# Mutations in a nanobody against a cyanobacterial DUF6972 domain

The target is a DUF6972 domain-containing protein from Cyanophyceae; the binder is a nanobody. Each chain is numbered sequentially from its first residue.

Target sequence: MQRLLQREGFVHVFNDEATMLRVAQAIIENGEFTGIIRNNERYGLYFASAIGYRIDINGSQIPLHYGEIKVTGDKYHVIPRTRPSQ

Starting nanobody, the first parent sequence: QVQLQESGGGLVQPGGSLRLSCAASGRTDGPFTMSWFRQAPGKEREFVATARVSGGRTFYADSVQGRFTVSRDNAKNTVYLQMNSLKPEDTAVYYCAILQLYGGGRANRYWGQGTQVTVSS

Every structure and every binding result described here is computed by a model; none has been measured.

## F32N

What happens when Phe32, in CDR1 of the binder, becomes Asn? In the parent sequence its aromatic ring packs against Ile28 and Tyr43 of the target.

Prediction: the mutant ranks about level with the parent sequence, which stays in place. Asn32 makes no steady contact, yet nearby Thr33 gains a hydrogen bond to target Tyr43. Such small gains may make up for the lost ring.

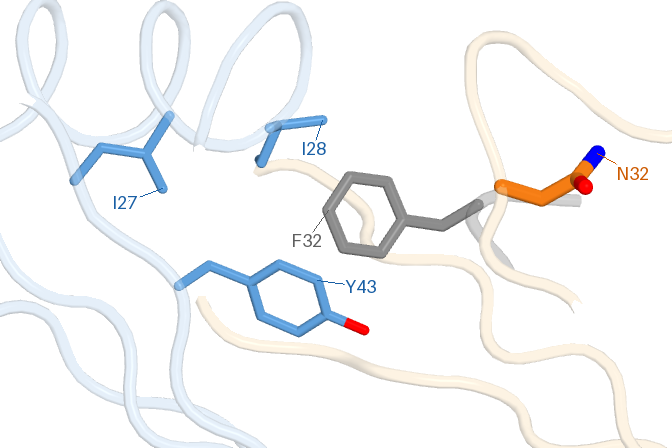
F32N in close-up, with the old side chain in gray, the new one in orange and target residues Ile27, Ile28 and Tyr43 in blue. Throughout, dashed lines are the polar contacts of just the one model drawn; the text counts only contacts that most of the models share.

## L99A and Y102H

Can two CDR3 residues change together? Leu99 of the binder packs on target Tyr43 and Val71, while Tyr102 uses its backbone to hydrogen-bond target Tyr76. The mutant carries Ala99 and His102.

Prediction: it ranks far worse, and the parent sequence is kept. The model no longer places the binder reliably, so there are no new contacts to read. Ala is much smaller than Leu, and lost nonpolar contact may contribute, but the pair cannot be separated here.

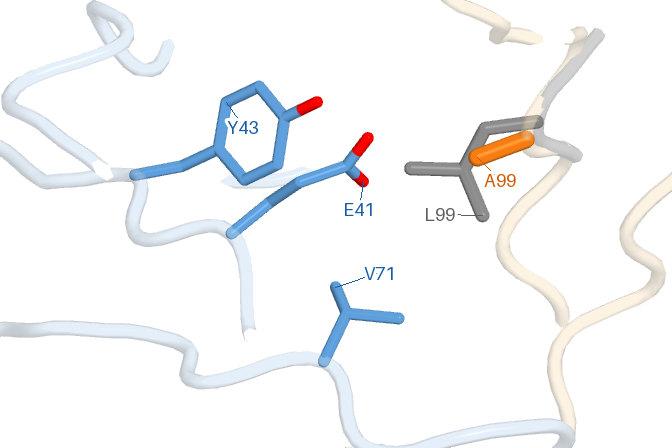
L99A in close-up, with target residues Glu41, Tyr43 and Val71.

## T33R

Thr33 sits in CDR1 and packs on target Tyr43. What does a long, positively charged Arg do in its place?

Prediction: the modelled interaction gets stronger, and this mutant becomes the parent sequence. The Arg33 side chain hydrogen-bonds the backbone of target Ile27, Ile28 and Gly31, and also packs on Ile28 and Tyr43. Binder Arg57 loses its salt bridge with target Glu32, a cost the new polar contacts probably outweigh.

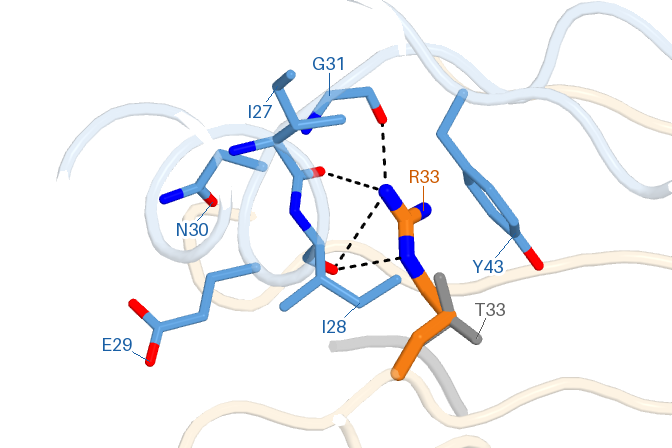
T33R in close-up, the old binder laid onto the new pose, with target residues Ile27, Ile28, Glu29, Asn30, Gly31 and Tyr43.

## T28I, Q100P, Y102R and A107G

Here four mutations arrive together. In the parent sequence, Thr28 in CDR1 and Gln100 in CDR3 have no steady contact with the target. Tyr102 reaches target Tyr76 through its backbone, and Ala107 pairs backbone to backbone with target Asp74. Does the set help?

Prediction: yes, the mutant ranks better and is carried forward as the parent sequence. Pro100 gains a backbone hydrogen bond to target Tyr76, Arg102 keeps the one already there, and Gly107 now pairs with Tyr76 instead of Asp74. Ile28 still touches nothing steadily. The gain may come from this firmer hold on Tyr76, though no single mutation can claim it.

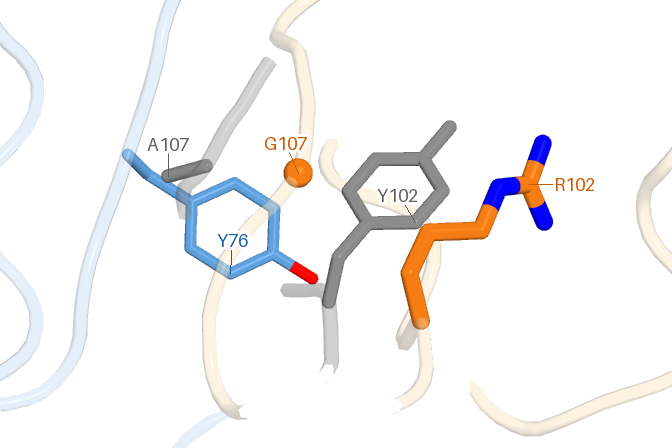
A107G and Y102R in close-up, the old binder laid onto the new pose, with target residue Tyr76.

## G107T

Would a side chain be welcome at CDR3 position 107? Gly107 has none, and its backbone pairs with that of target Tyr76. This mutant has Thr there and no other change.

Prediction: it is far inferior by the score, so the parent sequence remains. Thr107 only grazes target Asp74, Lys75 and Tyr76, and the backbone pairing is gone. The likely reason is that the added bulk does not fit where Gly does.

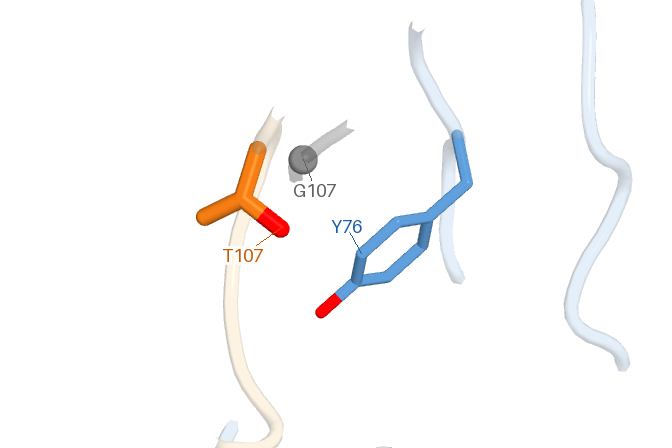
G107T in close-up, with target residue Tyr76.

## V53E

Val53, in CDR2, packs on target Glu29 and pairs with its backbone. What if the binder places an acid there, facing another acid?

Prediction: the mutant is roughly equal to the parent sequence, which is not replaced. Glu53 keeps both the packing and the backbone pairing, but its negative charge lies close to that of Glu29. The retained contacts may offset the repulsion.

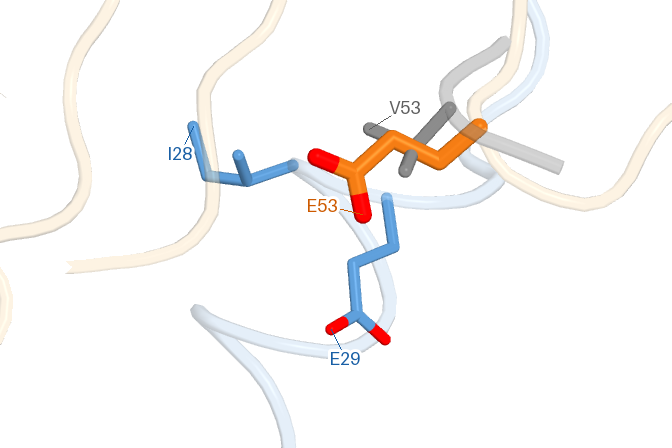
V53E in close-up, with target residues Ile28 and Glu29.

## S35T, R52S, G105S and G107D

Do four small or polar replacements work as a group? Ser35 in CDR1 hydrogen-bonds target Tyr43. Arg52 in CDR2 hydrogen-bonds the backbone of target Asn30, packs on that residue and forms a salt bridge with Glu32. In CDR3, Gly105 and Gly107 pair through their backbones with target Val78 and Tyr76.

Prediction: the modelled interaction gets much weaker, and the parent sequence holds. Thr35 keeps its hydrogen bond and Asp107 makes one to Tyr76, but Ser52 and Ser105 have only slight contact. Losing the charge of Arg52 and the backbone pairings may all matter; the set does not show which counts most.

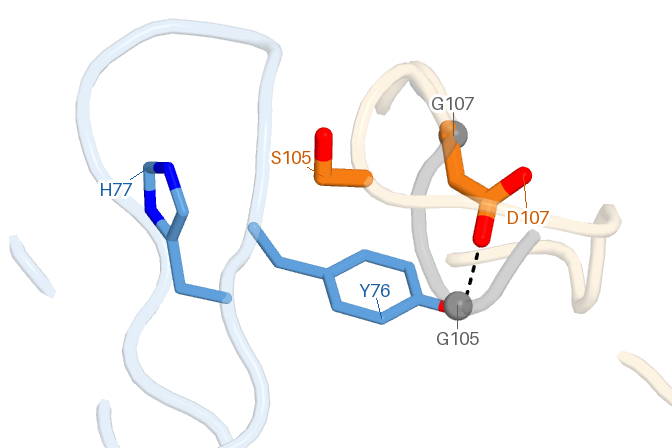
G105S and G107D in close-up, the old binder laid onto the new pose, with target residues Tyr76 and His77.

## L99T

Leu99 now packs on target Tyr43, Val71 and Tyr76. Can Thr, smaller and more polar, stand in for it when nothing else changes?

Prediction: no, the mutant ranks far lower and the parent sequence carries on. The binder again has no dependable placement, so no replacement contacts can be described. Because this mutation is alone, the loss belongs to position 99, probably because Thr offers less nonpolar surface.

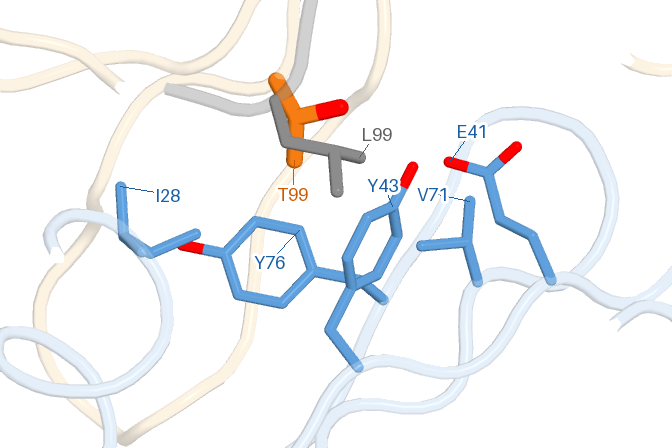
L99T in close-up, with target residues Ile28, Glu41, Tyr43, Val71 and Tyr76.

## R33P and L101E

What follows from changing Arg33 to Pro and Leu101 to Glu at once? Arg33 hydrogen-bonds the backbone of target Ile27, Ile28 and Gly31 and packs on Tyr43. Leu101, in CDR3, packs on target Ala24, Gln25 and Ile28.

Prediction: the mutant ranks far worse, leaving the parent sequence unchanged. The model finds no trustworthy arrangement. Pro cannot supply the hydrogen bonds of the Arg side chain, and Glu puts a charge where a nonpolar residue was; either could be responsible.

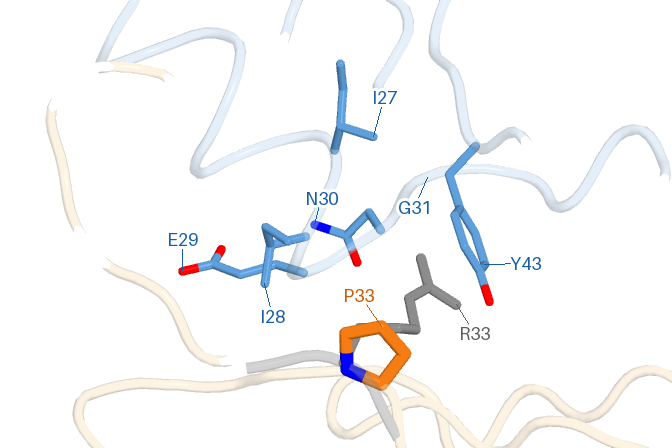
R33P in close-up, with target residues Ile27, Ile28, Glu29, Asn30, Gly31 and Tyr43.

## R102F

Arg102 in CDR3 contacts target Tyr76 through its backbone. Does it matter if the side chain becomes a Phe ring?

Prediction: it does, since this mutant is inferior by the score and is not adopted. Phe102 nevertheless keeps the same backbone hydrogen bond, and binder Arg109 even gains one to the backbone of target Gly73. The modelled contacts do not explain the decline.

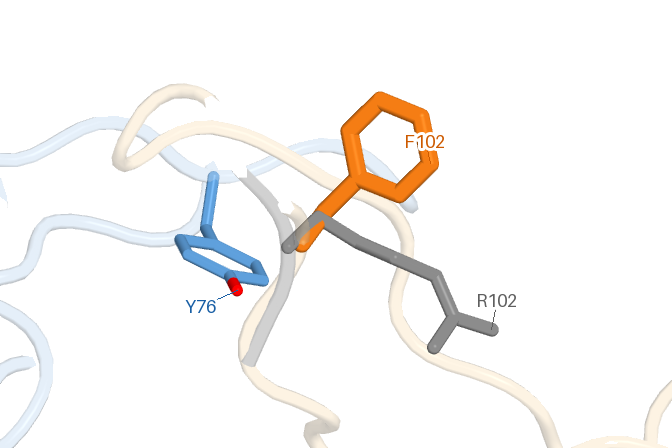
R102F in close-up, with target residue Tyr76.

## G107R and N108M

How does CDR3 respond to two larger side chains in a row? Gly107 pairs with the backbone of target Tyr76, and Asn108 lightly touches Asp74, Lys75 and Tyr76.

Prediction: the modelled interaction gets weaker, so the parent sequence stays. Arg107 keeps the backbone pairing and packs on Tyr76, and Met108 packs on Asp74. Elsewhere, however, binder Gly105 loses its pairing with target Val78. The added bulk may disturb the neighboring loop, though the two mutations are not separated.

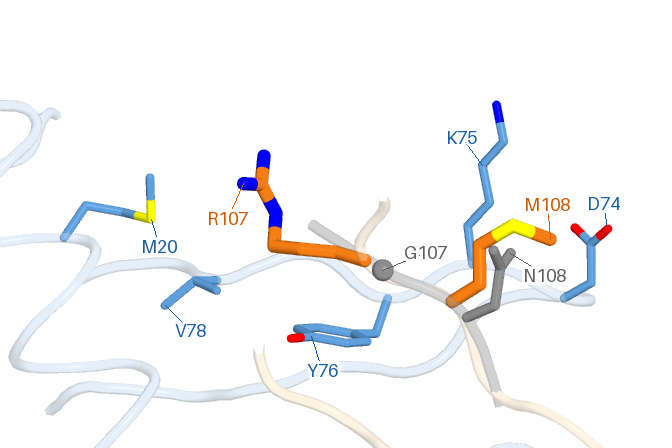
G107R and N108M in close-up, with target residues Met20, Asp74, Lys75, Tyr76 and Val78.

## R52S, V53E, P100L and N108D

Could a new charge in CDR3 make up for changes in CDR2? Arg52 contacts target Asn30 and Glu32, Val53 pairs with Glu29, Pro100 hydrogen-bonds Tyr76 through its backbone, and Asn108 has only light contact.

Prediction: the mutant ranks worse than the parent sequence, which is retained. Asp108 does form a salt bridge with target Lys75. Yet Ser52 only packs on Glu29, Glu53 sits near that same acid without its backbone pairing, and Leu100 merely brushes Tyr76. The one new attraction probably does not cover the combined losses.

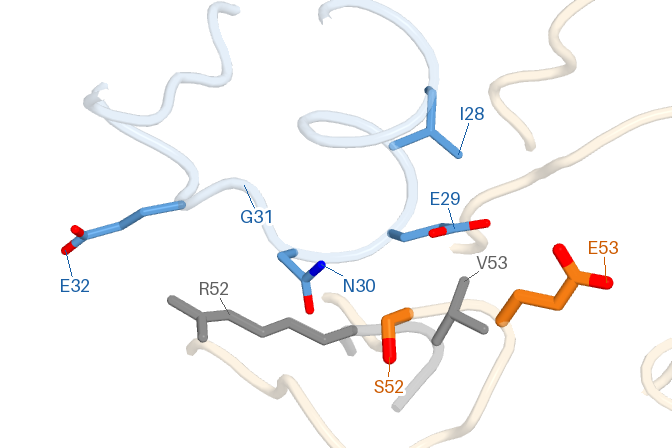
R52S and V53E in close-up, with target residues Ile28, Glu29, Asn30, Gly31 and Glu32.

## P31A and V53K

Pro31, in CDR1, packs on target Gln25 and Glu29. Val53 packs on Glu29 and pairs with its backbone. What do Ala31 and Lys53 bring?

Prediction: the mutant ranks higher and becomes the parent sequence. Lys53 keeps Val53's contacts and adds a salt bridge with target Glu29, while Ala31 still packs on Glu29. Opposite charges meeting at Glu29 are the likely reason, but the share due to P31A is unknown.

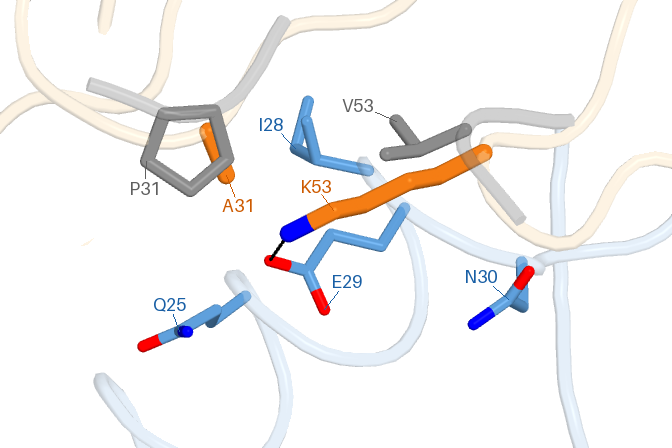
P31A and V53K in close-up, with target residues Gln25, Ile28, Glu29 and Asn30.

## R33I, F59Y, G104M and G105V

Can greasier side chains replace Arg33 and two CDR3 glycines, with a hydroxyl added in CDR2? Arg33 hydrogen-bonds the target backbone at Ile27, Ile28 and Gly31 and packs on Ile28 and Tyr43. Phe59 packs on target Phe33, Gly104 grazes Met20 and Leu21, and Gly105 pairs with Val78.

Prediction: the mutant ranks far worse, and the parent sequence survives. Ile33 keeps the packing but not the hydrogen bonds. Tyr59 gains a hydrogen bond to the backbone of Phe33, and Val105 keeps its pairing and packs on Met20. The loss of Arg33's polar contacts may weigh heavily, but the combination leaves this open.

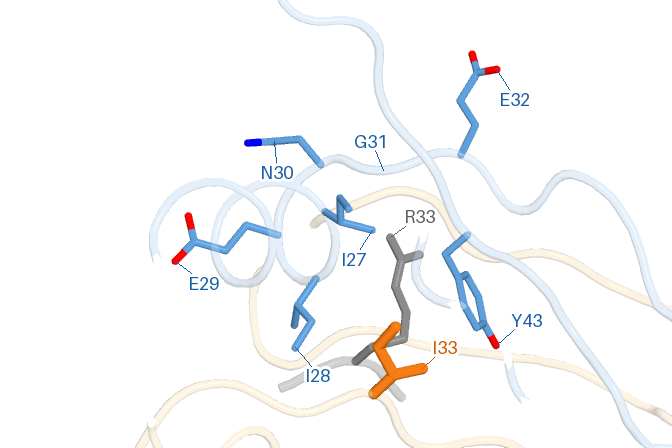
R33I in close-up, with target residues Ile27, Ile28, Glu29, Asn30, Gly31, Glu32 and Tyr43.

## R109Y

Arg109 in CDR3 forms salt bridges with target Glu41 and Asp74, packs on Val71 and Asp74, and pairs with the backbone of Asp74. Is Tyr a fair exchange?

Prediction: the modelled interaction gets weaker, so the parent sequence keeps its Arg. Tyr109 hydrogen-bonds target Glu41 and Tyr43 and preserves the pairing with Asp74, but it has no positive charge to set against the two acids. That missing charge is the probable cause.

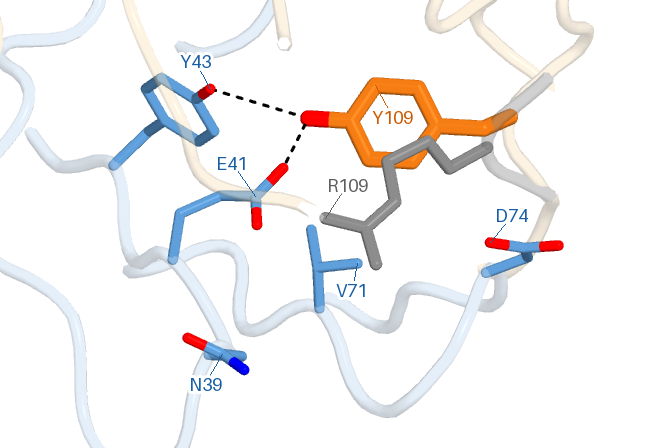
R109Y in close-up, with target residues Asn39, Glu41, Tyr43, Val71 and Asp74.

## F32V, L101M, G105F and N108P

Four positions change here. Phe32 barely reaches target Ile28, Leu101 packs on Ala24 and Gln25, Gly105 pairs with the backbone of Val78, and Asn108 lightly touches Asp74, Lys75 and Tyr76. Does the binding mode survive?

Prediction: it does not hold up, as the mutant is far inferior by the score and the parent sequence stands. The binder's position is too uncertain for its contacts to be read. A large Phe in place of Gly105 is one plausible source of trouble among four.

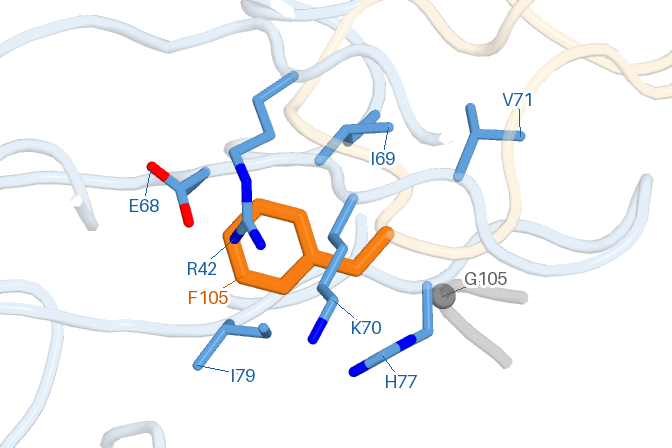
G105F in close-up, the variant laid onto the earlier design's pose, with target residues Arg42, Glu68, Ile69, Lys70, Val71, His77 and Ile79.

## F32W and G103M

What if both replacements are larger? Phe32 barely touches target Ile28, and Gly103 in CDR3 barely touches Leu21.

Prediction: the mutant and the parent sequence rank about the same, and the parent sequence is kept. Trp32 still only grazes Ile28, whereas Met103 packs on Leu21. The extra nonpolar contact seems too minor to shift the ranking.

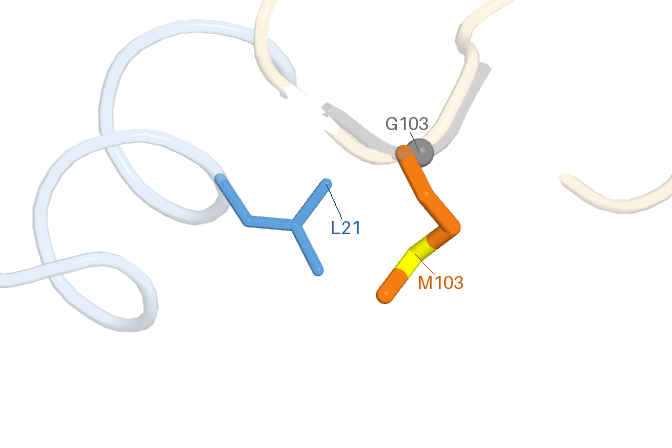
G103M in close-up, with target residue Leu21.

## Which sequence is best overall?

The best is the parent sequence set by P31A and V53K, which also carries T33R, T28I, Q100P, Y102R and A107G. It ranks far better than the starting nanobody, with a confidently predicted interface.

Final nanobody: QVQLQESGGGLVQPGGSLRLSCAASGRIDGAFRMSWFRQAPGKEREFVATARKSGGRTFYADSVQGRFTVSRDNAKNTVYLQMNSLKPEDTAVYYCAILPLRGGGRGNRYWGQGTQVTVSS

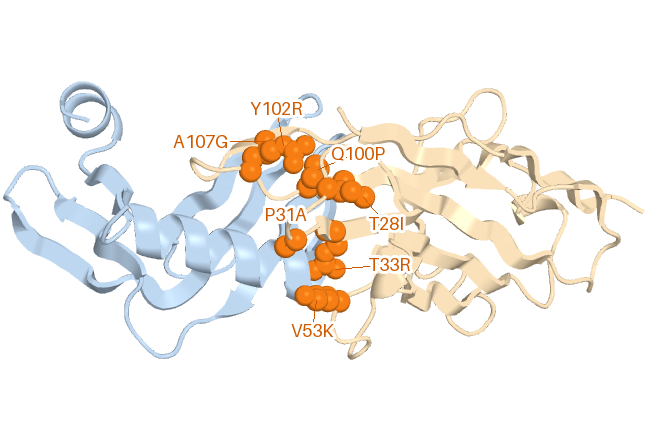
The whole final complex, target in pale blue and binder in pale orange, with side chains that differ from the start as orange spheres.

## What does this target want from a binder?

The predictions favor a nonpolar Leu at binder position 99, set among target Tyr43, Val71 and Tyr76; Thr alone there is very costly. They favor positive charge at three places. Arg33 serves the target backbone around Ile27 to Gly31, Arg109 faces Glu41 and Asp74, and Lys53 meets Glu29, though Lys53 is tested only alongside P31A. An acid at position 53 brings no gain.

Position 107 is best left as Gly: Thr alone fails badly, and Asp and Arg also lose, though in company. Gly105 likewise seems worth keeping, as does a nonpolar Leu101, but their replacements are tested only in combinations. The same doubt applies to Arg52, whose change to Ser appears only in losing sets. At position 102, Arg is preferred to Phe for reasons the contacts do not show.

Position 32 looks forgiving, since Asn alone changes little, as does Trp alongside G103M. Effort there is predicted to matter less than keeping Leu99, the positive charges and the slim Gly107.